# A nanobody interface with an archaeal HTH domain-containing protein

A phenylalanine on one of the target's helices offers the only aromatic ring at this site, with a leucine and an isoleucine beside it. The target is an HTH domain-containing protein from an Altiarchaeales archaeon, and the binder is a nanobody (VHH). All structures and outcomes here are computational predictions, and none has been measured.

Target sequence: MKSELSPIDNAIVKTIKDARRPISTYKLAKETKLSWSTVNSHCYKLKSFGILDMMSKRTPFGQKKMLWSVVKRR

Starting nanobody: QVQLVESGGSLVQPGGSLRLSCAASGRTYSILEVGWFRQAPGKEREFVAAIIWIIGRPNYADSAKGRFTLSRDNTKNTVYLQMNSLKPDDTAVYYCAARLRPSRSYAPAQFLYWGQGTQVTVSS

Predicted starting complex, target first:
Amino acid sequence: MKSELSPIDNAIVKTIKDARRPISTYKLAKETKLSWSTVNSHCYKLKSFGILDMMSKRTPFGQKKMLWSVVKRR
Amino acid sequence: QVQLVESGGSLVQPGGSLRLSCAASGRTYSILEVGWFRQAPGKEREFVAAIIWIIGRPNYADSAKGRFTLSRDNTKNTVYLQMNSLKPDDTAVYYCAARLRPSRSYAPAQFLYWGQGTQVTVSS
Repeated sequence: MKSELSPIDNAIVKTIKDARRPISTYKLAKETKLSWSTVNSHCYKLKSFGILDMMSKRTPFGQKKMLWSVVKRR
Repeated sequence: QVQLVESGGSLVQPGGSLRLSCAASGRTYSILEVGWFRQAPGKEREFVAAIIWIIGRPNYADSAKGRFTLSRDNTKNTVYLQMNSLKPDDTAVYYCAARLRPSRSYAPAQFLYWGQGTQVTVSS
């Protein structure tokens, strides 16, 4: 992906903001009607731009689950 | 390309308030951050406040903290700078600027697109 923000990036961020809590790549893909791989690559781009934070969370079965949220002012 | 147009500059008395607008057009989805800068006569252009466009989180210069509020209308390609408790030292041409890529600096050189400016004058 080139270095500019795209309409897909804008849609992903809007979806995350509307969720009002950290949201998984899977749920993002469902909400945006984009493939998991597309959402994943754009989320990492948005992280590199300083727009998104990524966190991991363990499921009750020990699996790692990646969640996305907008960067908070600190 | 992105175009920016400022409006709202006026003459106000000390202690007064004023709201500036910056309307963006063109490829607005590409905007990462919109900022306000100001330039007083004989001085260099200085950072006032900036907002990360798509998340709406503002950042302020020390001179603006507590007095100025930067916001974006969620439904419009417009940011607003609400300026309260204005002082004569706030007299300047106010510029809206946009950048498409991240930077740790708010130097004017980091901003690619500029409006033509709007004059704010704070005087008795």

Numbering is sequential along each chain and follows no antibody scheme. Residues belong to the binder unless marked as the target's. Each step mutates the incumbent, the best design so far, and is compared with it.

In the starting model, L32 of CDR1 rests on target L5, F49 and I51. Y29 lies against target S6 and P7, and R27 forms a salt bridge with target E4. In CDR2, I54 meets target V13 and I51, I55 meets target V70, and R57 meets target K72. CDR3 places L100 on target E4 and P102 on target F49.

## The F49 patch and the CDR2 flank

The first step, L32Q with P58M, ranks far worse than the starting design. L32 covers target L5, F49 and I51, whereas P58 has no steady contact, and the variant cannot be placed reliably. A likely cause is that the glutamine amide gives up water without finding hydrogen-bond partners among these nonpolar side chains, although losing the proline may also alter CDR2.

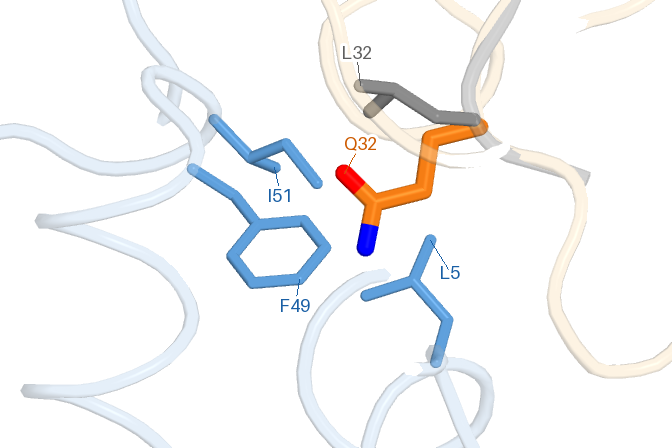
L32Q laid onto the earlier pose, with the old side chain in gray, the new one in orange, and target L5, F49 and I51 in blue. These views use one predicted model apiece and draw its polar contacts as dashes; some don't hold up in repeat predictions, and the text doesn't count them.

Y29R with I54V greatly reduces predicted binding. The pair removes the ring that lies on target S6 and P7 and shortens the side chain that reaches target V13 and I51. No dependable pose results. Flexible, charged arginine is plausibly a poor substitute for a ring against proline, but this step cannot separate the two mutations.

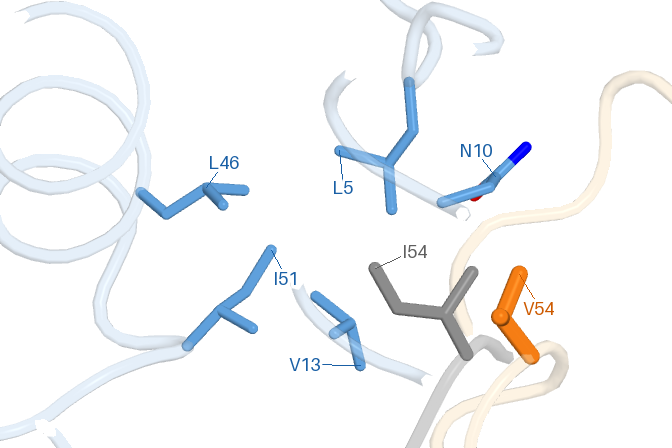
I54V with target L5, N10, V13, L46 and I51.

The combination of R57Y and P102N is inferior by the score. Y57 lies against target R73 where the arginine meets target K72. In CDR3, N102 only grazes target F49, and L100 loses its contact with target E4. Proline offers a nonpolar ring and restrains the backbone, so replacing it may loosen this part of the loop.

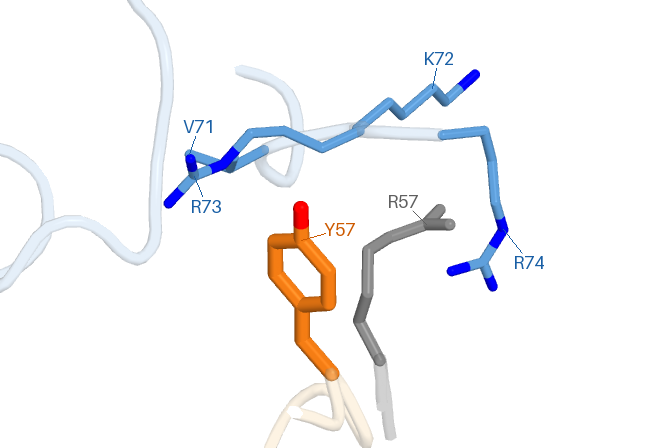
R57Y beside target V71, K72, R73 and R74.

Introducing I54E and N59E is predicted to destabilize the complex severely. N59 has no lasting contact, but I54 sits on target V13 and I51, and the variant has no credible placement. The cost of burying a carboxylate against hydrocarbon is the most natural explanation.

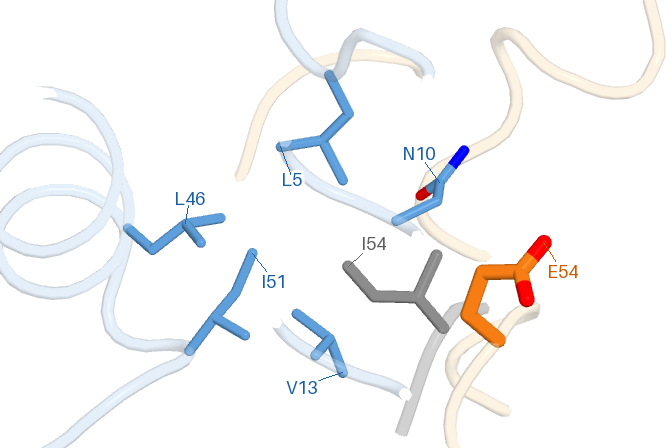
I54E with target L5, N10, V13, L46 and I51.

L32F with R57T ranks better and becomes the incumbent. F32 keeps the leucine's partners, target L5, F49 and I51, while T57 gives up target K72 and only brushes target V71 and R73. The broader ring may fill the nonpolar patch more completely, though neither mutation is tested alone. Both are carried forward.

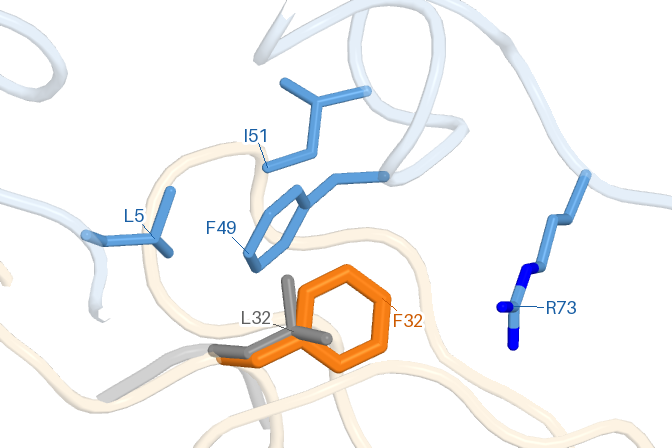
L32F among target L5, F49, I51 and R73.

With F32N and I52G, predicted binding is sharply reduced. The ring on target L5, F49 and I51 gives way to a small amide, and the model finds no convincing pose. As with glutamine, a polar group seems ill suited here. I52 has no steady target contact, but glycine could make CDR2 more flexible.

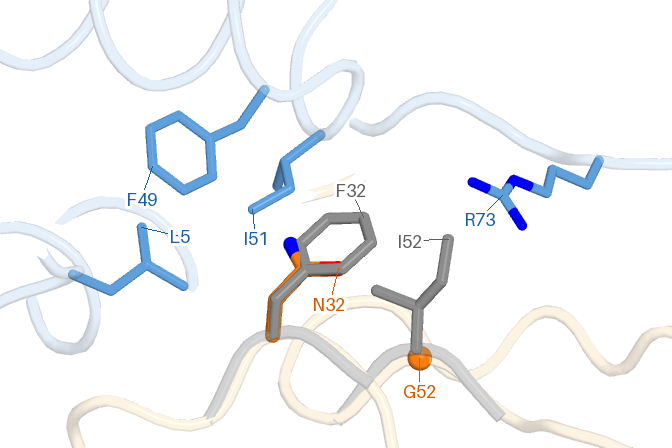
F32N and I52G laid onto the earlier pose, with target L5, F49, I51 and R73.

I52D together with P102L ranks far worse. The proline that rests on target F49 is replaced, a charge appears at a position without steady contact, and the pose becomes uncertain. Leucine is still nonpolar, so any harm at 102 would more likely come from size or backbone shape. The aspartate could equally be responsible.

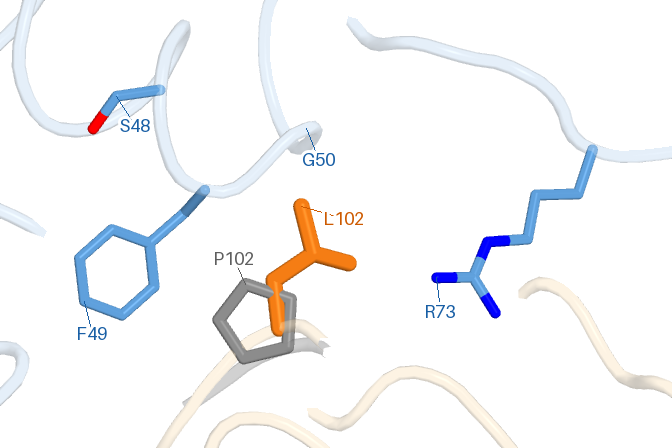
P102L laid onto the earlier pose, near target S48, F49, G50 and R73.

## CDR1 and the target's N-terminal segment

The step combining Y29T and I55V ranks worse. T29 keeps the backbone hydrogen bond that Y29 makes to target N10 and touches target P7 and N10, but no longer target S6. V55 still meets target V70 and gains a backbone hydrogen bond to target K17, while the incumbent's bond from I54 to that lysine is lost. S30 gains a hydrogen bond to the backbone of target L5. The new bonds apparently fail to make up for smaller side chains.

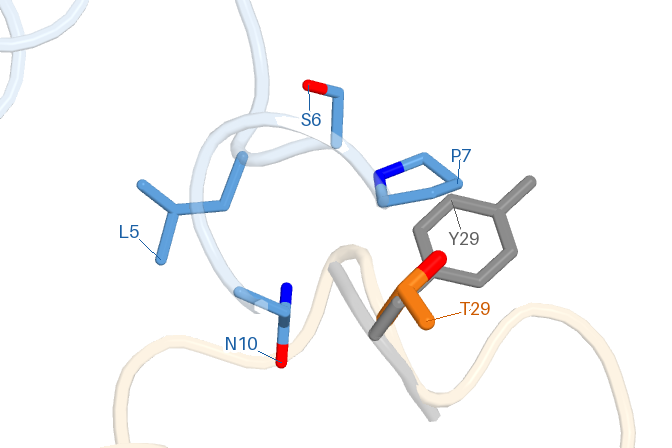
Y29T beside target L5, S6, P7 and N10.

Y29A with E33A is far inferior by the score. The pose shifts: A29 leaves target S6, P7 and N10 and scarcely reaches target E4, and F32 comes away from target L5 and F49. New contacts from I54 to target L5 and from T57 to target V71 do not compensate. Position 33 has no steady contact in either form, so the loss of the tyrosine is the more direct explanation.

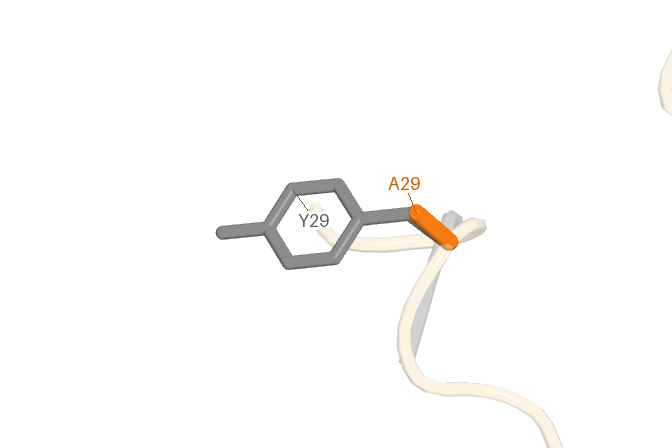
Y29A, with the old binder laid onto the new pose and no target residue close enough to be drawn.

S30G and I52T are together predicted to destabilize the complex greatly. S30 only skims target E4 and L5, and I52 has no regular partner, yet the variant has no reliable pose. The contacts do not explain this result; a change in loop shape is one possibility.

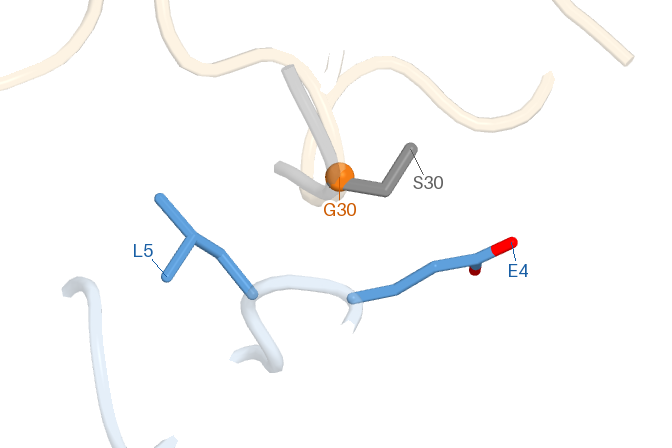
S30G near target E4 and L5.

Pairing F32Y with P102M ranks far worse. Y32 retains target F49 and I51 but loses target L5, M102 makes only glancing contact with target F49 and G50, and I54 loses its hydrogen bond to target K17. The hydroxyl may be hard to accommodate in the nonpolar patch, and methionine lacks the compact shape of proline. Either could account for the decline.

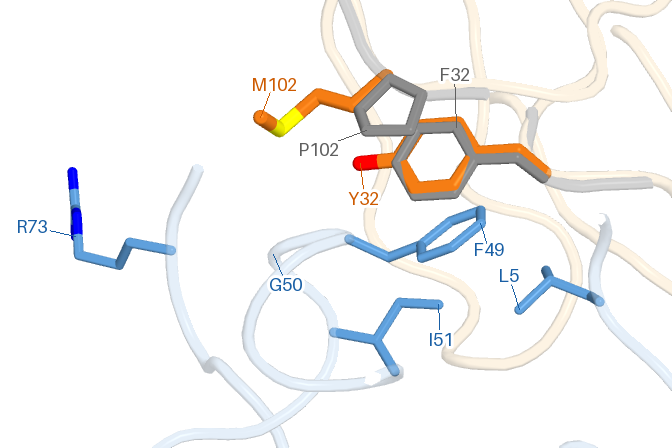
F32Y and P102M with target L5, F49, G50, I51 and R73.

For Y29F with E33L, predicted binding is reduced. F29 preserves the packing on target S6 and P7 and the backbone hydrogen bond to target N10, and position 33 still has no steady contact. The visible loss lies elsewhere, in the bond from I54 to target K17. Local contacts leave open whether the missing hydroxyl or the missing glutamate matters.

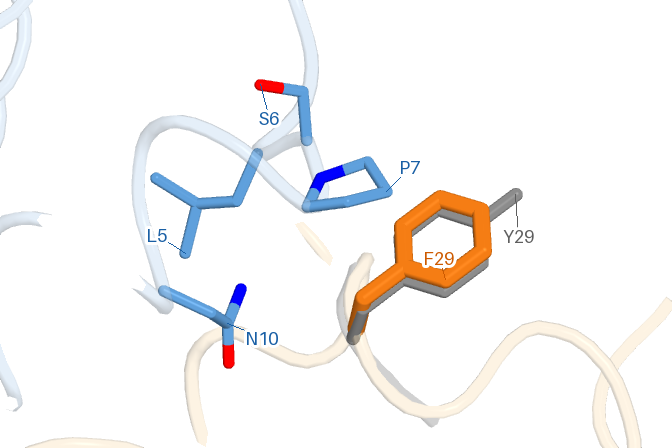
Y29F beside target L5, S6, P7 and N10.

## CDR2, CDR3 and the surface around V13

E33L with I52D ranks far worse. Neither original residue holds a steady contact with the target, so direct contacts cannot explain why the variant has no trustworthy pose. Glycine, threonine and aspartate at 52 have each accompanied a large loss, always with a second mutation, which suggests that I52 supports the binder's own loop structure.

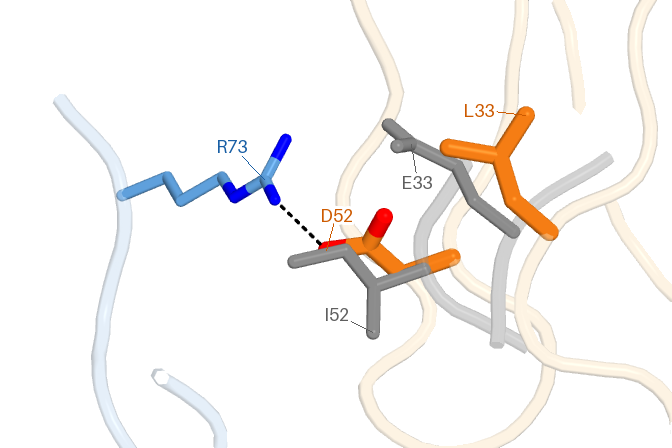
I52D and E33L, with target R73.

The T57P and P102Y variant is far inferior by the score. T57 has only light contact with target V71 and R73, while P102 sits on target F49, and the mutated binder cannot be positioned with confidence. Proline may impose an unsuitable backbone geometry on CDR2, or tyrosine may be too bulky for the space at 102.

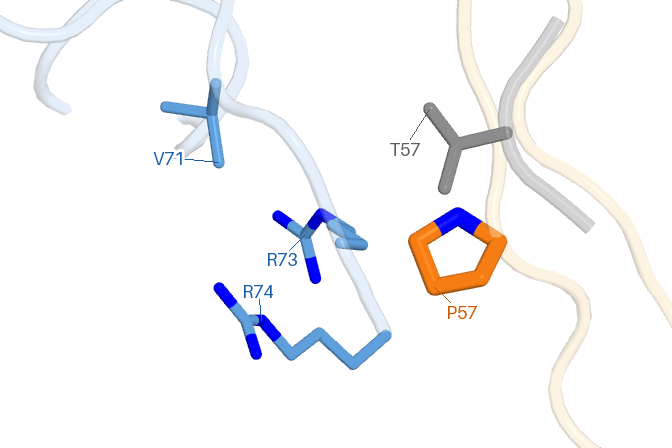
T57P near target V71, R73 and R74.

Combining I31L and I54P greatly reduces predicted binding. I31 has little contact beyond a touch on target L5, whereas I54 covers target V13 and I51 and makes a backbone hydrogen bond to target K17. No clear pose emerges. Proline at 54 could distort the turn that presents these contacts.

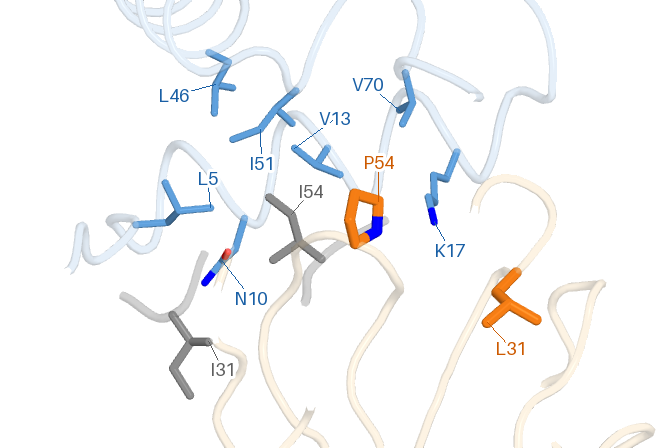
I54P and I31L with target L5, N10, V13, K17, L46, I51 and V70.

I54V with T57R leaves predicted binding essentially unchanged, and the incumbent stays. V54 retains target V13 and I51 but lacks the bond to target K17. The restored R57 lies along target V71 and K72 and hydrogen-bonds to the backbone of target V71, yet approaches the like charge of target R74. These gains and costs may cancel. Valine is tolerated here, which points to Y29R as the main liability in the second step, albeit in a different background.

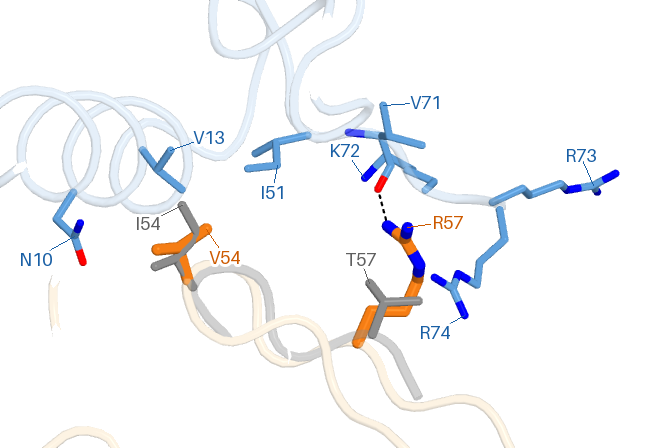
I54V and T57R with target N10, V13, I51 and V71 through R74.

I54L with R101Q is superior by the score, and both mutations pass into the new incumbent. L54 keeps target V13 and the backbone hydrogen bond to target K17, and exchanges target I51 for target N10. Q101 hydrogen-bonds to the backbone of target S3, where R101 reaches that of target M1. Leucine branches farther from the backbone than isoleucine and may fit the helix better, while the shorter glutamine may be easier to hold in place. Their contributions are not separated.

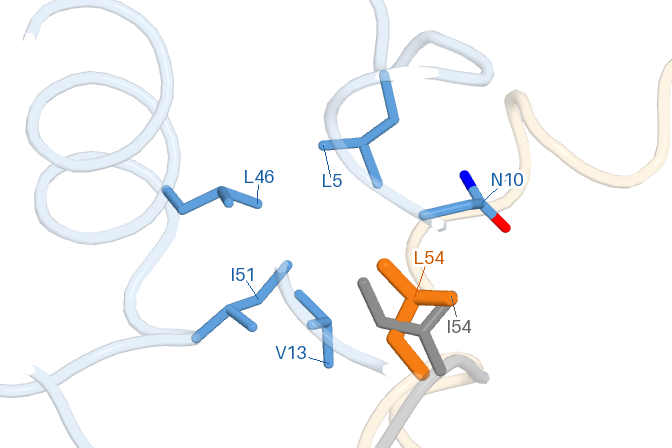
I54L with target L5, N10, V13, L46 and I51.

I55M and Q101Y are predicted to destabilize the complex by a wide margin. The binder moves to a different pose, in which M55 has no steady partner in place of target I51 and V70. Y101 lies on target K14, and the bond to target S3 is gone. The original arrangement seems to depend on a branched residue at 55, a nonaromatic donor at 101, or both.

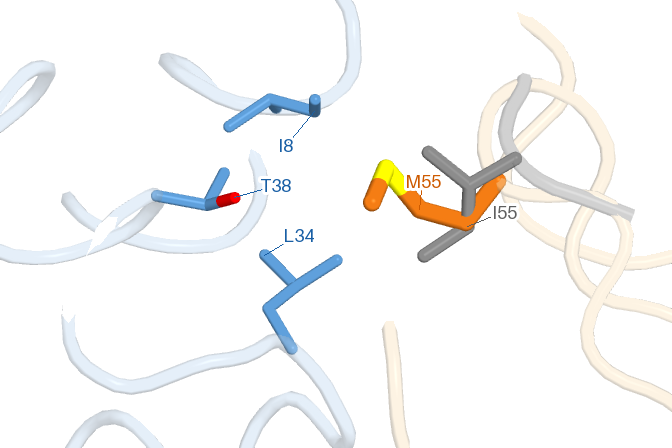
I55M, with the old binder laid onto the new pose, near target I8, L34 and T38.

L54Q with P102A ranks far worse. An amide replaces the leucine on target N10 and V13, alanine replaces the proline on target F49, and no reliable pose remains. Polarity at 54 may be costly, as inferred for glutamate, and alanine offers less surface and rigidity than proline.

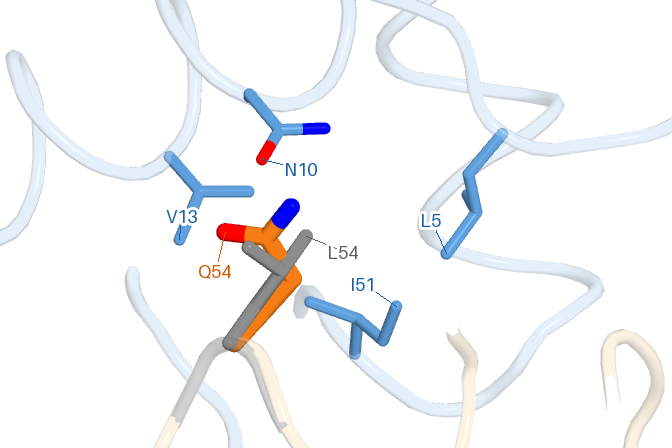
L54Q laid onto the earlier pose, with target L5, N10, V13 and I51.

## The whole interface

The best design overall carries L32F, I54L, R57T and R101Q. It ranks far better than the starting nanobody, and its interface is predicted with confidence.

Final nanobody: QVQLVESGGSLVQPGGSLRLSCAASGRTYSIFEVGWFRQAPGKEREFVAAIIWLIGTPNYADSAKGRFTLSRDNTKNTVYLQMNSLKPDDTAVYYCAARLQPSRSYAPAQFLYWGQGTQVTVSS

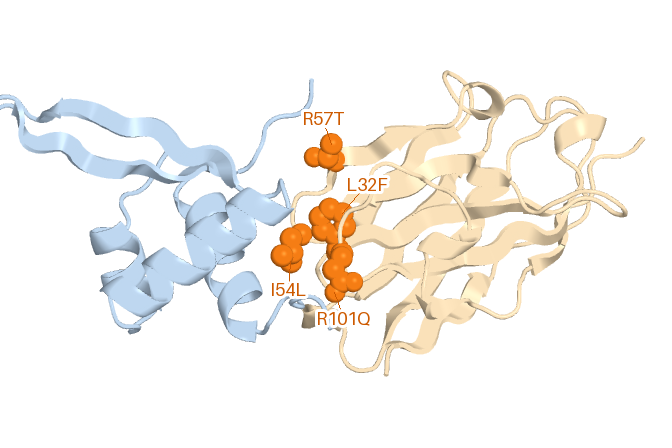
The final complex, with the target in pale blue, the binder in pale orange and the side chains that differ from the start as orange spheres.

Because mutations come in pairs, preferences at single positions are inferences. The predictions favor a nonpolar center: phenylalanine at 32 over target L5, F49 and I51, proline at 102 against target F49, and isoleucine at 55 on target I51 and V70. Position 54 suits a branched aliphatic residue on target V13, with leucine in the best design and isoleucine or valine also accommodated. At 29 they favor tyrosine, whose ring covers target S6 and P7.

Around this center, the favored design has backbone hydrogen bonds from 29 to target N10 and from 54 to target K17, and a glutamine at 101 bonded to the backbone of target S3. R27 and L100 both engage target E4, although neither is varied. Position 57 appears to accept threonine or arginine.

The predictions disfavor polar or charged groups at 32 and 54, proline at 54 or 57, small or charged residues at 29, and every replacement tried for P102. They also favor keeping I52 and E33: neither has a steady target contact, yet every variant that changes one of them ranks worse.